Client: Which surface of the target, the bacterial nucleoid-structuring protein H-NS, does this 85-residue minibinder cover?

Target: MTDFNNLSETEIQALIDNAEKALKEKQSSKRKEVIAKIKELAASIGVAVELVEGDKKVERKTGKVAAKYRNPADASQTWTGRGLAPKWMQDLLAAGRNKSEFEIK

Starting binder: SRLVEEVDYEIEEDEDGLLSISIEVNVYVENEDGEVLLYVYIRLRPDEKPRLTRKKVFEIIDRLVDLGTELIKVRAEEKENEENQ

Backbone model:
């Protein structure tokens, strides 16, 4: 067991710095592990992944599309018209309705 | 501060009737004034037209949200420790 009372202020500060560095390295390893899982998920289905991390709001230029359709029964449910239709729209289409009936004007 | 999760996805049917996907997940932390303090953006795009069932697509969305949420929490912990040093 290290006897801290025999260490100079400089030696104590060095121990603190080393402990902080080790903590930062462990947290960085945890972050890298999660990133690897995201990349593995993308690879498992054969798609490219784009991952951006930051500490400021990023401009929305990356293909985000405004909603084009709204559920008449629940105004909070919307759909961009791209990709898989949400369940509420699938049900309406199965009932023989056309999606053009639900367009947001 | 609070955690916000937003998910958008697009699934397109190609000429052969096969499904391809694009999934966007945004996870961020806001302060009380609505300013973004931490931000994670993840997008999966079908550059190579994957062949997926509807069930698989929703499984991927759920998993991606979980991972994005885990990542922002790790980032938040890193930021707190840096500010306490």
């Amino acid at each position: 067991m290290t006897d801290f009372n025999n260490l100079s202020e400089t030696e104590i500060q060095a121990l603190i710095d080393n402990a902080e560095k080790a903590l930062k390295e462990k947290q960085s390893s945890k972050r890298k592990e999660v990133i690897a899982k995201i990349k593995e998920l993308a690879a498992s289905i054969g798609v490219a992944v784009e991952l951006v991390e930051g500490d400021k709001k990023v401009e929305r230029k990356t293909g985000k599309v405004a909603a084009k359709y709204r559920n008449p029964a629940d105004a909070s449910q919307t759909w961009t018209g791209r990709g898989l239709a949400p369940k509420w729209m699938q049900d309406l289409l199965a009932a023989g309705r056309n999606k053009s009936e639900f367009e947001i004007k | 501060s609070r955690l916000v999760e937003e998910v958008d996805y697009e699934i397109e049917e190609d000429e052969d009737g096969l499904l391809s996907i694009s999934i966007e997940v945004n996870v961020y932390v806001e302060n009380e004034d609505g300013e973004v303090l931490l931000y994670v953006y993840i997008r999966l795009r079908p550059d190579e037209k994957p062949r997926l069932t509807r069930k698989k697509v929703f499984e991927i969305i759920d998993r991606l949200v979980d991972l994005g949420t885990e990542l922002i929490k790790v980032r938040a912990e890193e930021k707190e420790n840096e500010e306490n040093q």

Consultant: Mainly a long helix and the strand after it. The binder's helix lies against the target's, and its third strand pairs with the target's strand, with hydrophobic side chains in between and charged ones around the edge. All structures and binding outcomes here are computed predictions, with no affinity measurements behind them. Each candidate is built on, and compared with, the best design so far, the baseline.

Client: What does p.Arg63Glu/p.Ile72Val do in the binder's helix?

Consultant: Predicted binding is unchanged. Glu63 keeps the arginine's contact with target Leu41 and removes a positive charge near target Lys37, apparently to little effect. Neither residue at 72 steadily touches the target. The baseline stays.

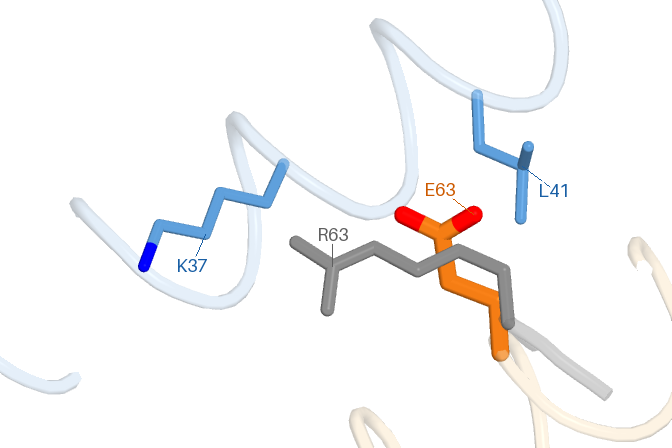
The p.Arg63Glu swap beside target Lys37 and Leu41, with the old side chain gray, the new one orange and target residues blue. Here and below, any dashes link polar atoms that lie close in one sampled model; the text goes by what most predictions agree on, which may be fewer bonds.

Client: And p.Leu44Glu/p.Arg45Lys, in the third strand?

Consultant: Predicted binding is far weaker. In the baseline, Leu44 nestles against target Ala42, Val47 and Val49, while Arg45 pairs backbone to backbone with target Ala48. The candidate cannot be placed reliably and is dropped. A charge in that hydrophobic patch is the likely cause, though the swaps are not separated.

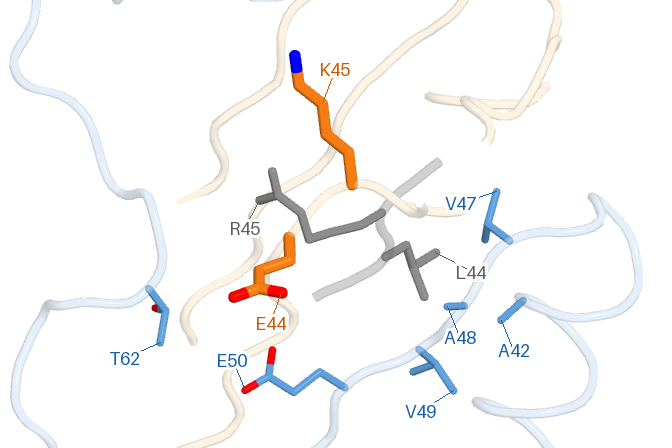
The p.Leu44Glu/p.Arg45Lys swaps overlaid on the baseline's pose, near target Ala42, Val47, Ala48 and Val49.

Client: How about p.Leu38Ser/p.Glu77Arg?

Consultant: Predicted binding is about the same, so neither is kept. Binder position 38, in the third strand, only grazes target Gly54 with either side chain. In the helix, Arg77 gives up the glutamate's salt bridge to target Lys30, suggesting that pairing is dispensable.

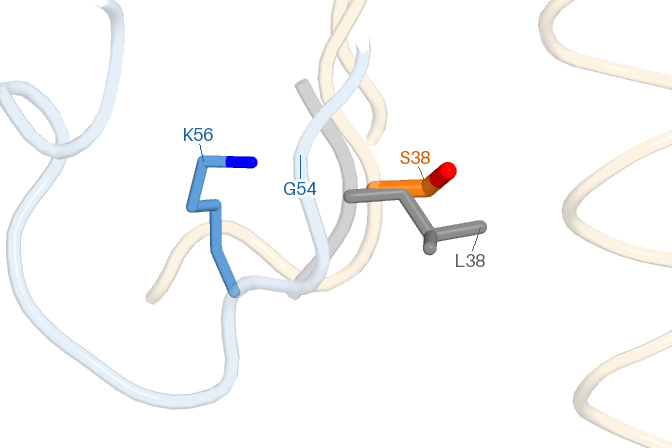
The p.Leu38Ser swap near target Gly54 and Lys56, with the old binder overlaid on the new pose.

Client: What comes of p.Arg45Thr/p.Asn81His?

Consultant: Predicted binding holds level, and the baseline stands. Thr45 retains the hydrogen bond to target Ala48, which needs only backbone atoms. Near the binder helix's end, His81 bonds to target Gln27 as asparagine does and also touches target Leu23, without evident benefit.

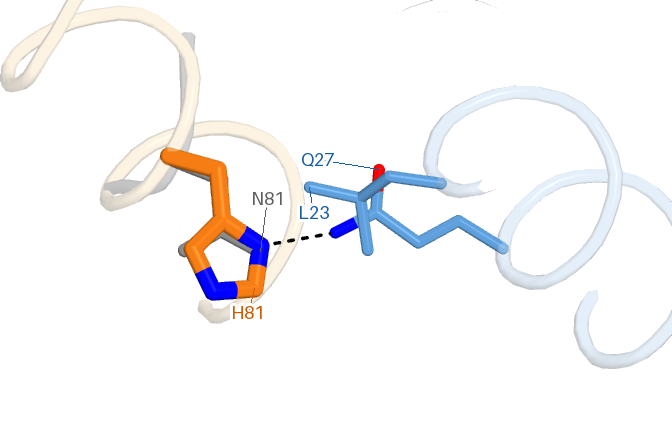
The p.Asn81His swap near target Leu23 and Gln27, with the old binder overlaid on the new pose.

Client: And p.Leu44Asn/p.Leu71Arg?

Consultant: This pair is predicted to weaken binding and is discarded. Besides replacing Leu44, it removes the helix's Leu71, which lies against target Arg31, Val34, Ile35, Leu51 and Glu53. No trustworthy complex emerges. Both swaps put polar groups against largely greasy surfaces, so either could be responsible.

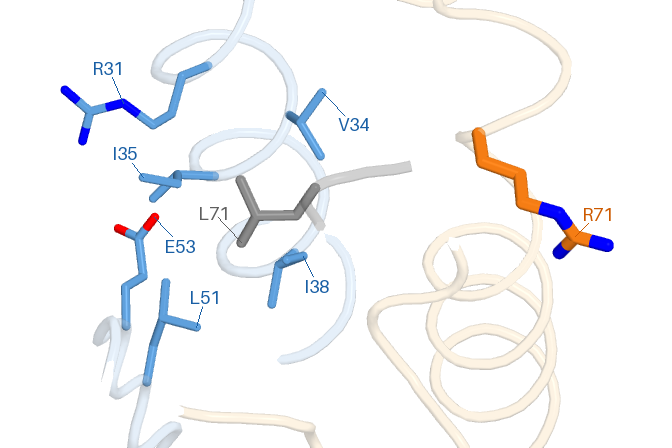
The p.Leu71Arg swap overlaid on the baseline's pose, near target Arg31, Val34, Ile35 and Leu51.

Client: What about p.Tyr39Ser/p.Ile60Tyr?

Consultant: Predicted binding is unchanged, as is the baseline. In the third strand, Ser39 keeps the backbone pairing with target Gly54, trading the ring's contact with target Val58 for hydrogen bonds to the backbone of target Gly54 and Lys56. The helix's Tyr60 covers target Leu41 and Ile45, as isoleucine does.

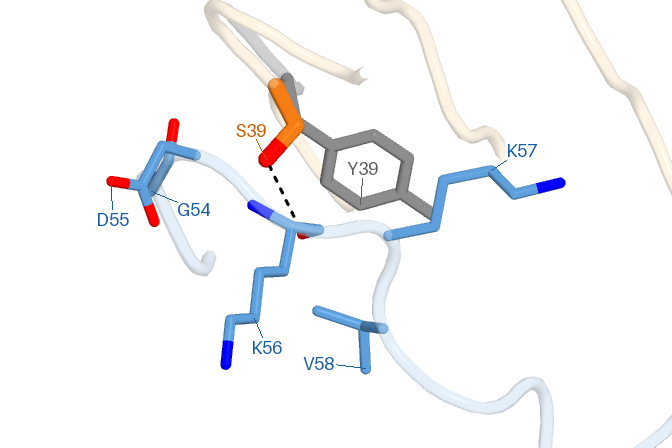
The p.Tyr39Ser swap beside the target stretch from Gly54 to Val58.

Client: And p.Tyr39Ser/p.Asn81Ser?

Consultant: Predicted binding is improved, making this the baseline. Ser39 again bonds to the backbone of target Gly54 and Lys56, and Ser81 preserves the bond to target Gln27. Elsewhere, binder Asn26 gains a hydrogen bond to target Val58's backbone, and binder Val36 meets target Lys56. A closer hold on this loop may explain the gain, but Ser39 brings none alongside Tyr60, so it cannot take sole credit.

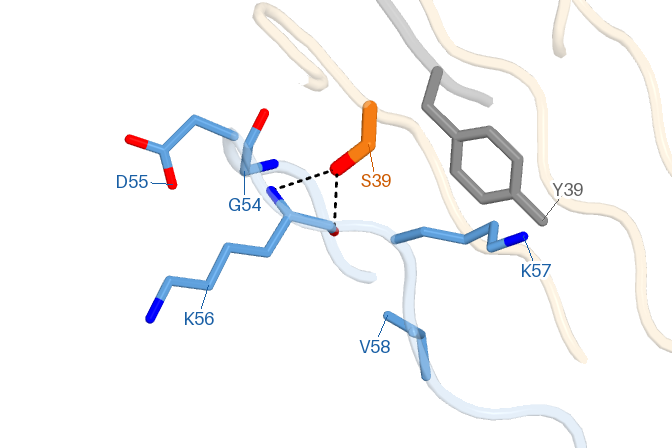
The p.Tyr39Ser swap with target Gly54, Asp55, Lys56, Lys57 and Val58.

Client: How does p.Asn26Asp/p.Leu38Lys fare?

Consultant: Predicted binding is reduced, and both are left behind. In the second strand, Asp26 exchanges the bond to target Val58's backbone for a salt bridge with target Arg60. Lys38 pairs with target Asp55, which leucine only brushes. Exposed salt bridges compete with water and may not repay what is lost.

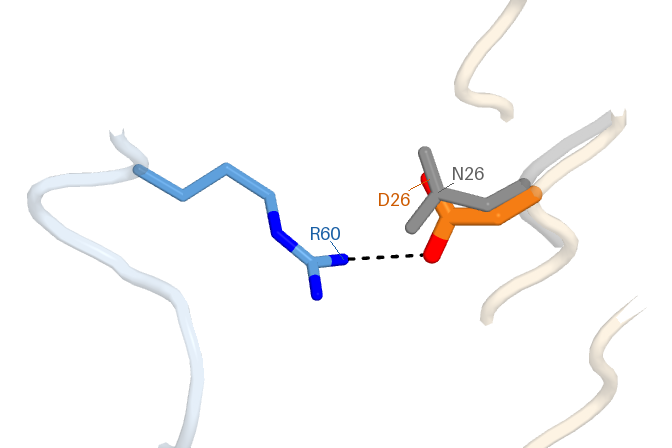
The p.Asn26Asp swap near target Arg60, with the old binder overlaid on the new pose.

Client: What of p.Asn26Leu/p.Arg75Tyr?

Consultant: Predicted binding is weaker, so the baseline holds. Leu26 touches target Lys57, but its side chain cannot hydrogen-bond to target Val58. The helix's Tyr75 rests on target Glu53 and Gly54 without the arginine's salt bridge to Glu53. Binder Ser39 also loses a bond to Gly54. These polar links plausibly matter more than the new packing.

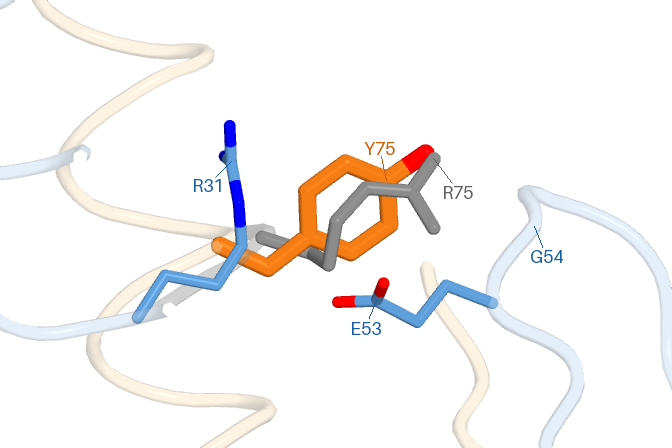
The p.Arg75Tyr swap beside target Arg31, Glu53 and Gly54.

Client: And p.Leu71Asp/p.Val74Ile, both in the helix?

Consultant: Predicted binding is sharply reduced. Baseline Leu71 sits among target Val34, Ile35, Leu51 and Glu53, while Val74 leans on target Lys30 and Arg31. The candidate has no dependable docked structure and is set aside. Burying aspartate seems a likelier cause than the conservative swap at 74.

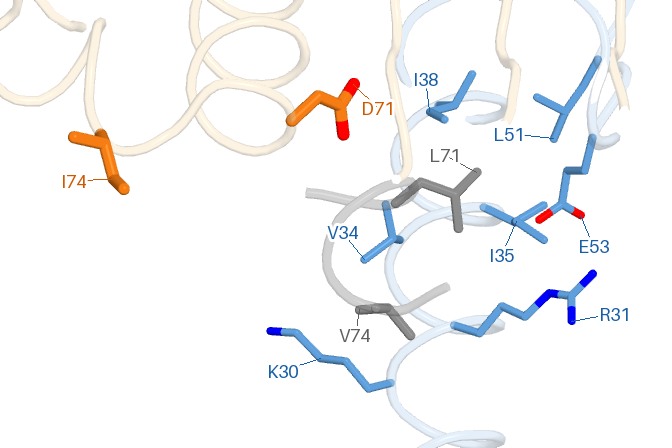
The p.Leu71Asp/p.Val74Ile swaps overlaid on the baseline's pose, near target Lys30, Arg31, Val34, Ile35 and Leu51.

Client: What happens with p.Pro46Ser/p.Leu64Val?

Consultant: The pair is predicted to strengthen binding and joins the baseline. In the loop after the third strand, Ser46 settles against target Val47, which proline scarcely reaches. The helix's shorter Val64 largely withdraws from target Leu41, and binder Ser22 gains a hydrogen bond to target Thr62. A more adaptable loop might help, but the contacts give no clear explanation.

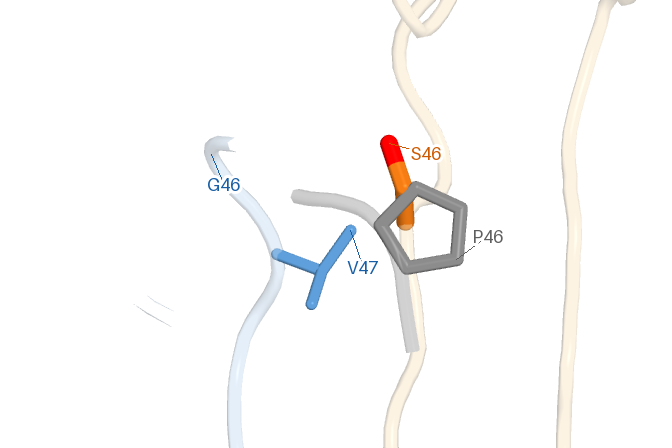
The p.Pro46Ser swap beside target Gly46 and Val47.

Client: And p.Glu77Ala/p.Glu78Met, further along the helix?

Consultant: Predicted binding is stronger, and both carry forward. Ala77 keeps a backbone hydrogen bond to target Gln27. Met78 touches that glutamine, as glutamate does, and extends to target Arg31, which binder Leu71 now also contacts. Methionine may suit the hydrocarbon stems of these polar residues, although its effect is not separated from alanine's.

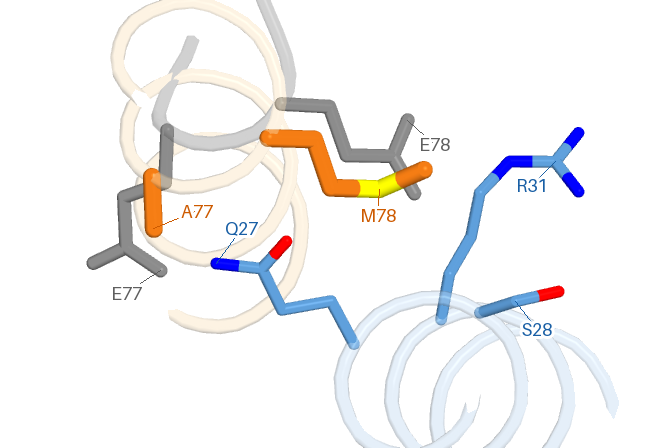
The p.Glu77Ala/p.Glu78Met swaps beside target Gln27, Ser28 and Arg31.

Client: How about p.Leu38Lys/p.Glu70Gln?

Consultant: These are predicted to weaken binding and are not adopted. Lys38, like leucine, only skims target Gly54 and Asp55. The helix's Gln70 still touches target Val34 but loses the glutamate's packing and salt bridge with target Lys30, and binder Ser81 lets go of target Gln27. The lost charge pair may matter, though Lys38 also appears in an earlier candidate with reduced predicted binding.

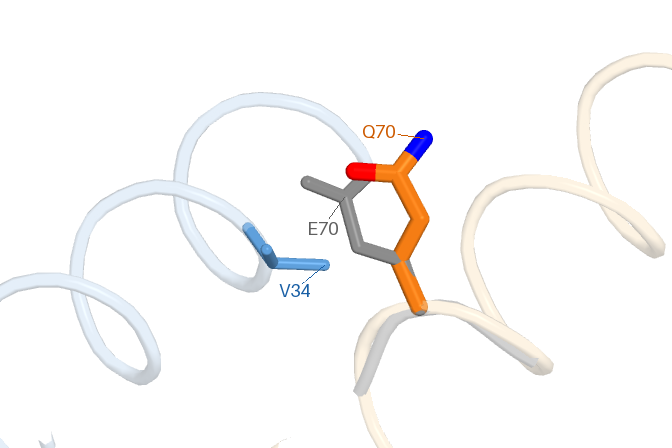
The p.Glu70Gln swap near target Val34, with the old binder overlaid on the new pose.

Client: What does p.Ser22Glu/p.Val64Leu give?

Consultant: Predicted binding is unchanged, so neither stays. In the second strand, Glu22 rests against target Thr62, whereas the baseline's serine has no lasting contact. Restoring Leu64 recovers the packing against target Leu41. More contact does not necessarily mean stronger predicted binding.

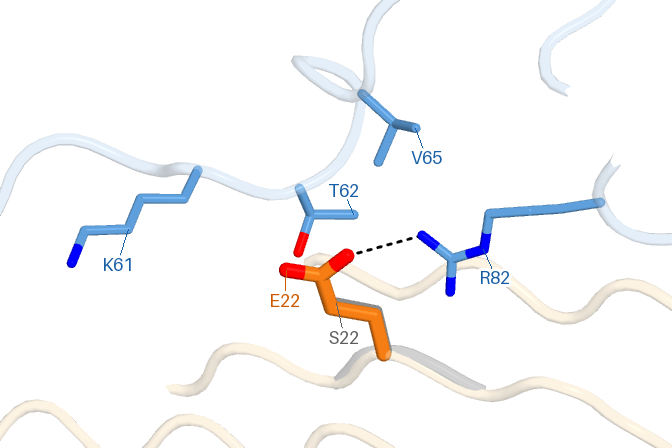
The p.Ser22Glu swap near target Lys61, Thr62, Val65 and Arg82, with the old binder overlaid on the new pose.

Client: And p.Ile42Leu/p.Val64Leu?

Consultant: Predicted binding is much the same, and the baseline remains. The third strand's Leu42 keeps target Ile38 and adds target Leu51, while Leu64 again reaches target Leu41. Binder Arg45, however, loses its backbone bond to target Ala48, possibly offsetting that packing.

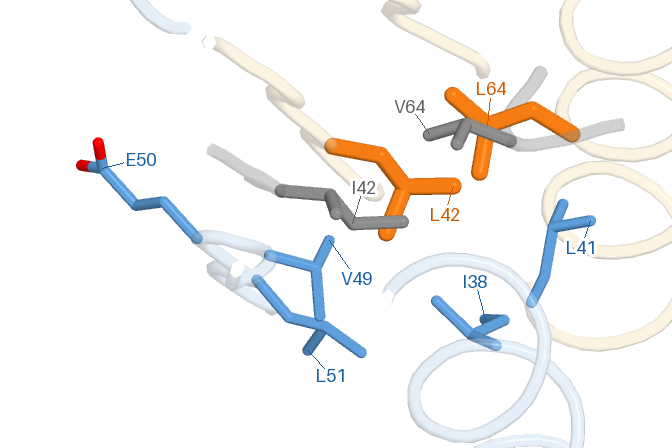
The p.Ile42Leu/p.Val64Leu swaps near target Ile38, Leu41, Val49 and Leu51.

Client: What about p.Arg45Phe/p.Leu67Met?

Consultant: They leave predicted binding unchanged and are not retained. Phe45 maintains the backbone bond to target Ala48 and also lies against it. The helix's Met67 covers target Lys37 and Ile38 like leucine, adding target Leu41. Both seem to preserve what those positions already supply.

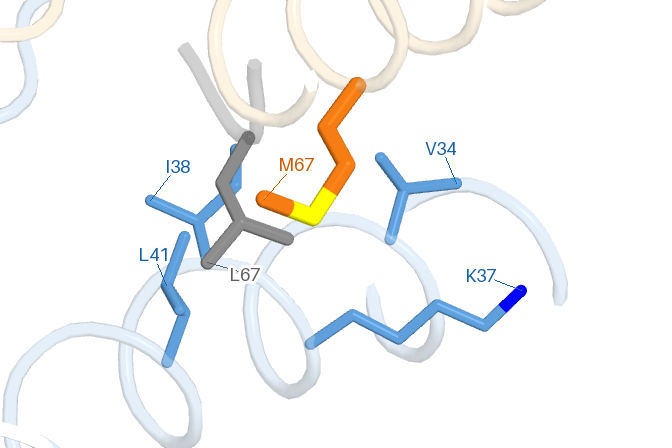
The p.Leu67Met swap beside target Val34, Lys37, Ile38 and Leu41.

Client: And p.Asp8Gln/p.Leu71Trp?

Consultant: Predicted binding stays level, so the baseline is kept. In the first strand, Gln8 replaces a salt bridge to target Arg60 with a hydrogen bond. Trp71 loses target Arg31 but keeps the leucine's other partners, adds target Ile38 and Val52, and hydrogen-bonds to target Glu53. The site appears to accept a larger hydrophobic side chain.

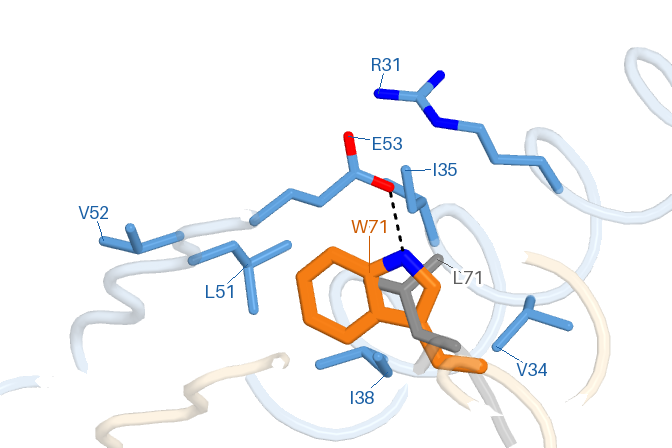
The p.Leu71Trp swap among target Val34, Ile35, Ile38, Leu51, Val52 and Glu53.

Client: Which design comes out best overall?

Consultant: The one carrying p.Tyr39Ser/p.Pro46Ser/p.Leu64Val/p.Glu77Ala/p.Glu78Met/p.Asn81Ser. Its predicted binding is far stronger than the starting binder's, and its interface is modelled with confidence.

Final binder: SRLVEEVDYEIEEDEDGLLSISIEVNVYVENEDGEVLLSVYIRLRSDEKPRLTRKKVFEIIDRVVDLGTELIKVRAAMKESEENQ

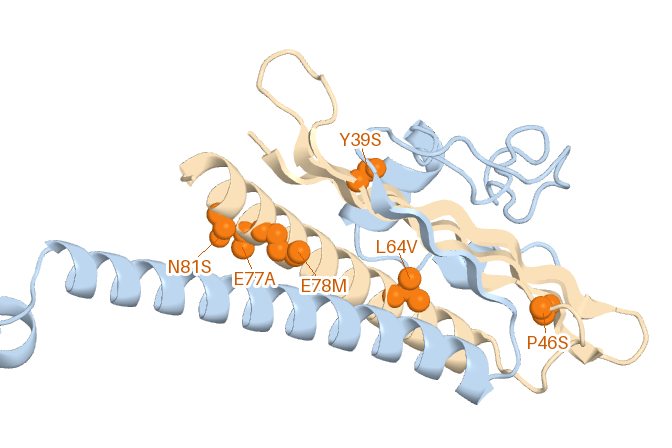
The whole final complex, with the target pale blue, the binder pale orange and side chains that differ from the start as orange spheres.

Client: So what does this target want from a binder?

Consultant: The predictions favor a paired strand beside a hydrophobic core, though with swaps made in pairs, individual preferences are inferences. Binder positions 39, 41, 43 and 45 bond through their backbones to target Gly54, Val52, Glu50 and Ala48, and position 45 tolerates quite different side chains. Binder positions 42, 44, 67 and 71 are best kept hydrophobic, covering target Val34, Ile35, Ile38, Val47, Val49 and Leu51. Extra bulk in this core brings no evident gain.

Around it, the predictions favor binder Ser39 and Asn26 for hydrogen bonds to the target's backbone, acidic Glu70 facing target Lys30, and basic Arg75 facing target Glu53. They also favor binder Ser46 with Val64, and Ala77, Met78 and Ser81 near target Gln27. They argue against lysine at binder position 38, against giving up those polar links and, above all, against charged or strongly polar side chains at binder positions 44 and 71.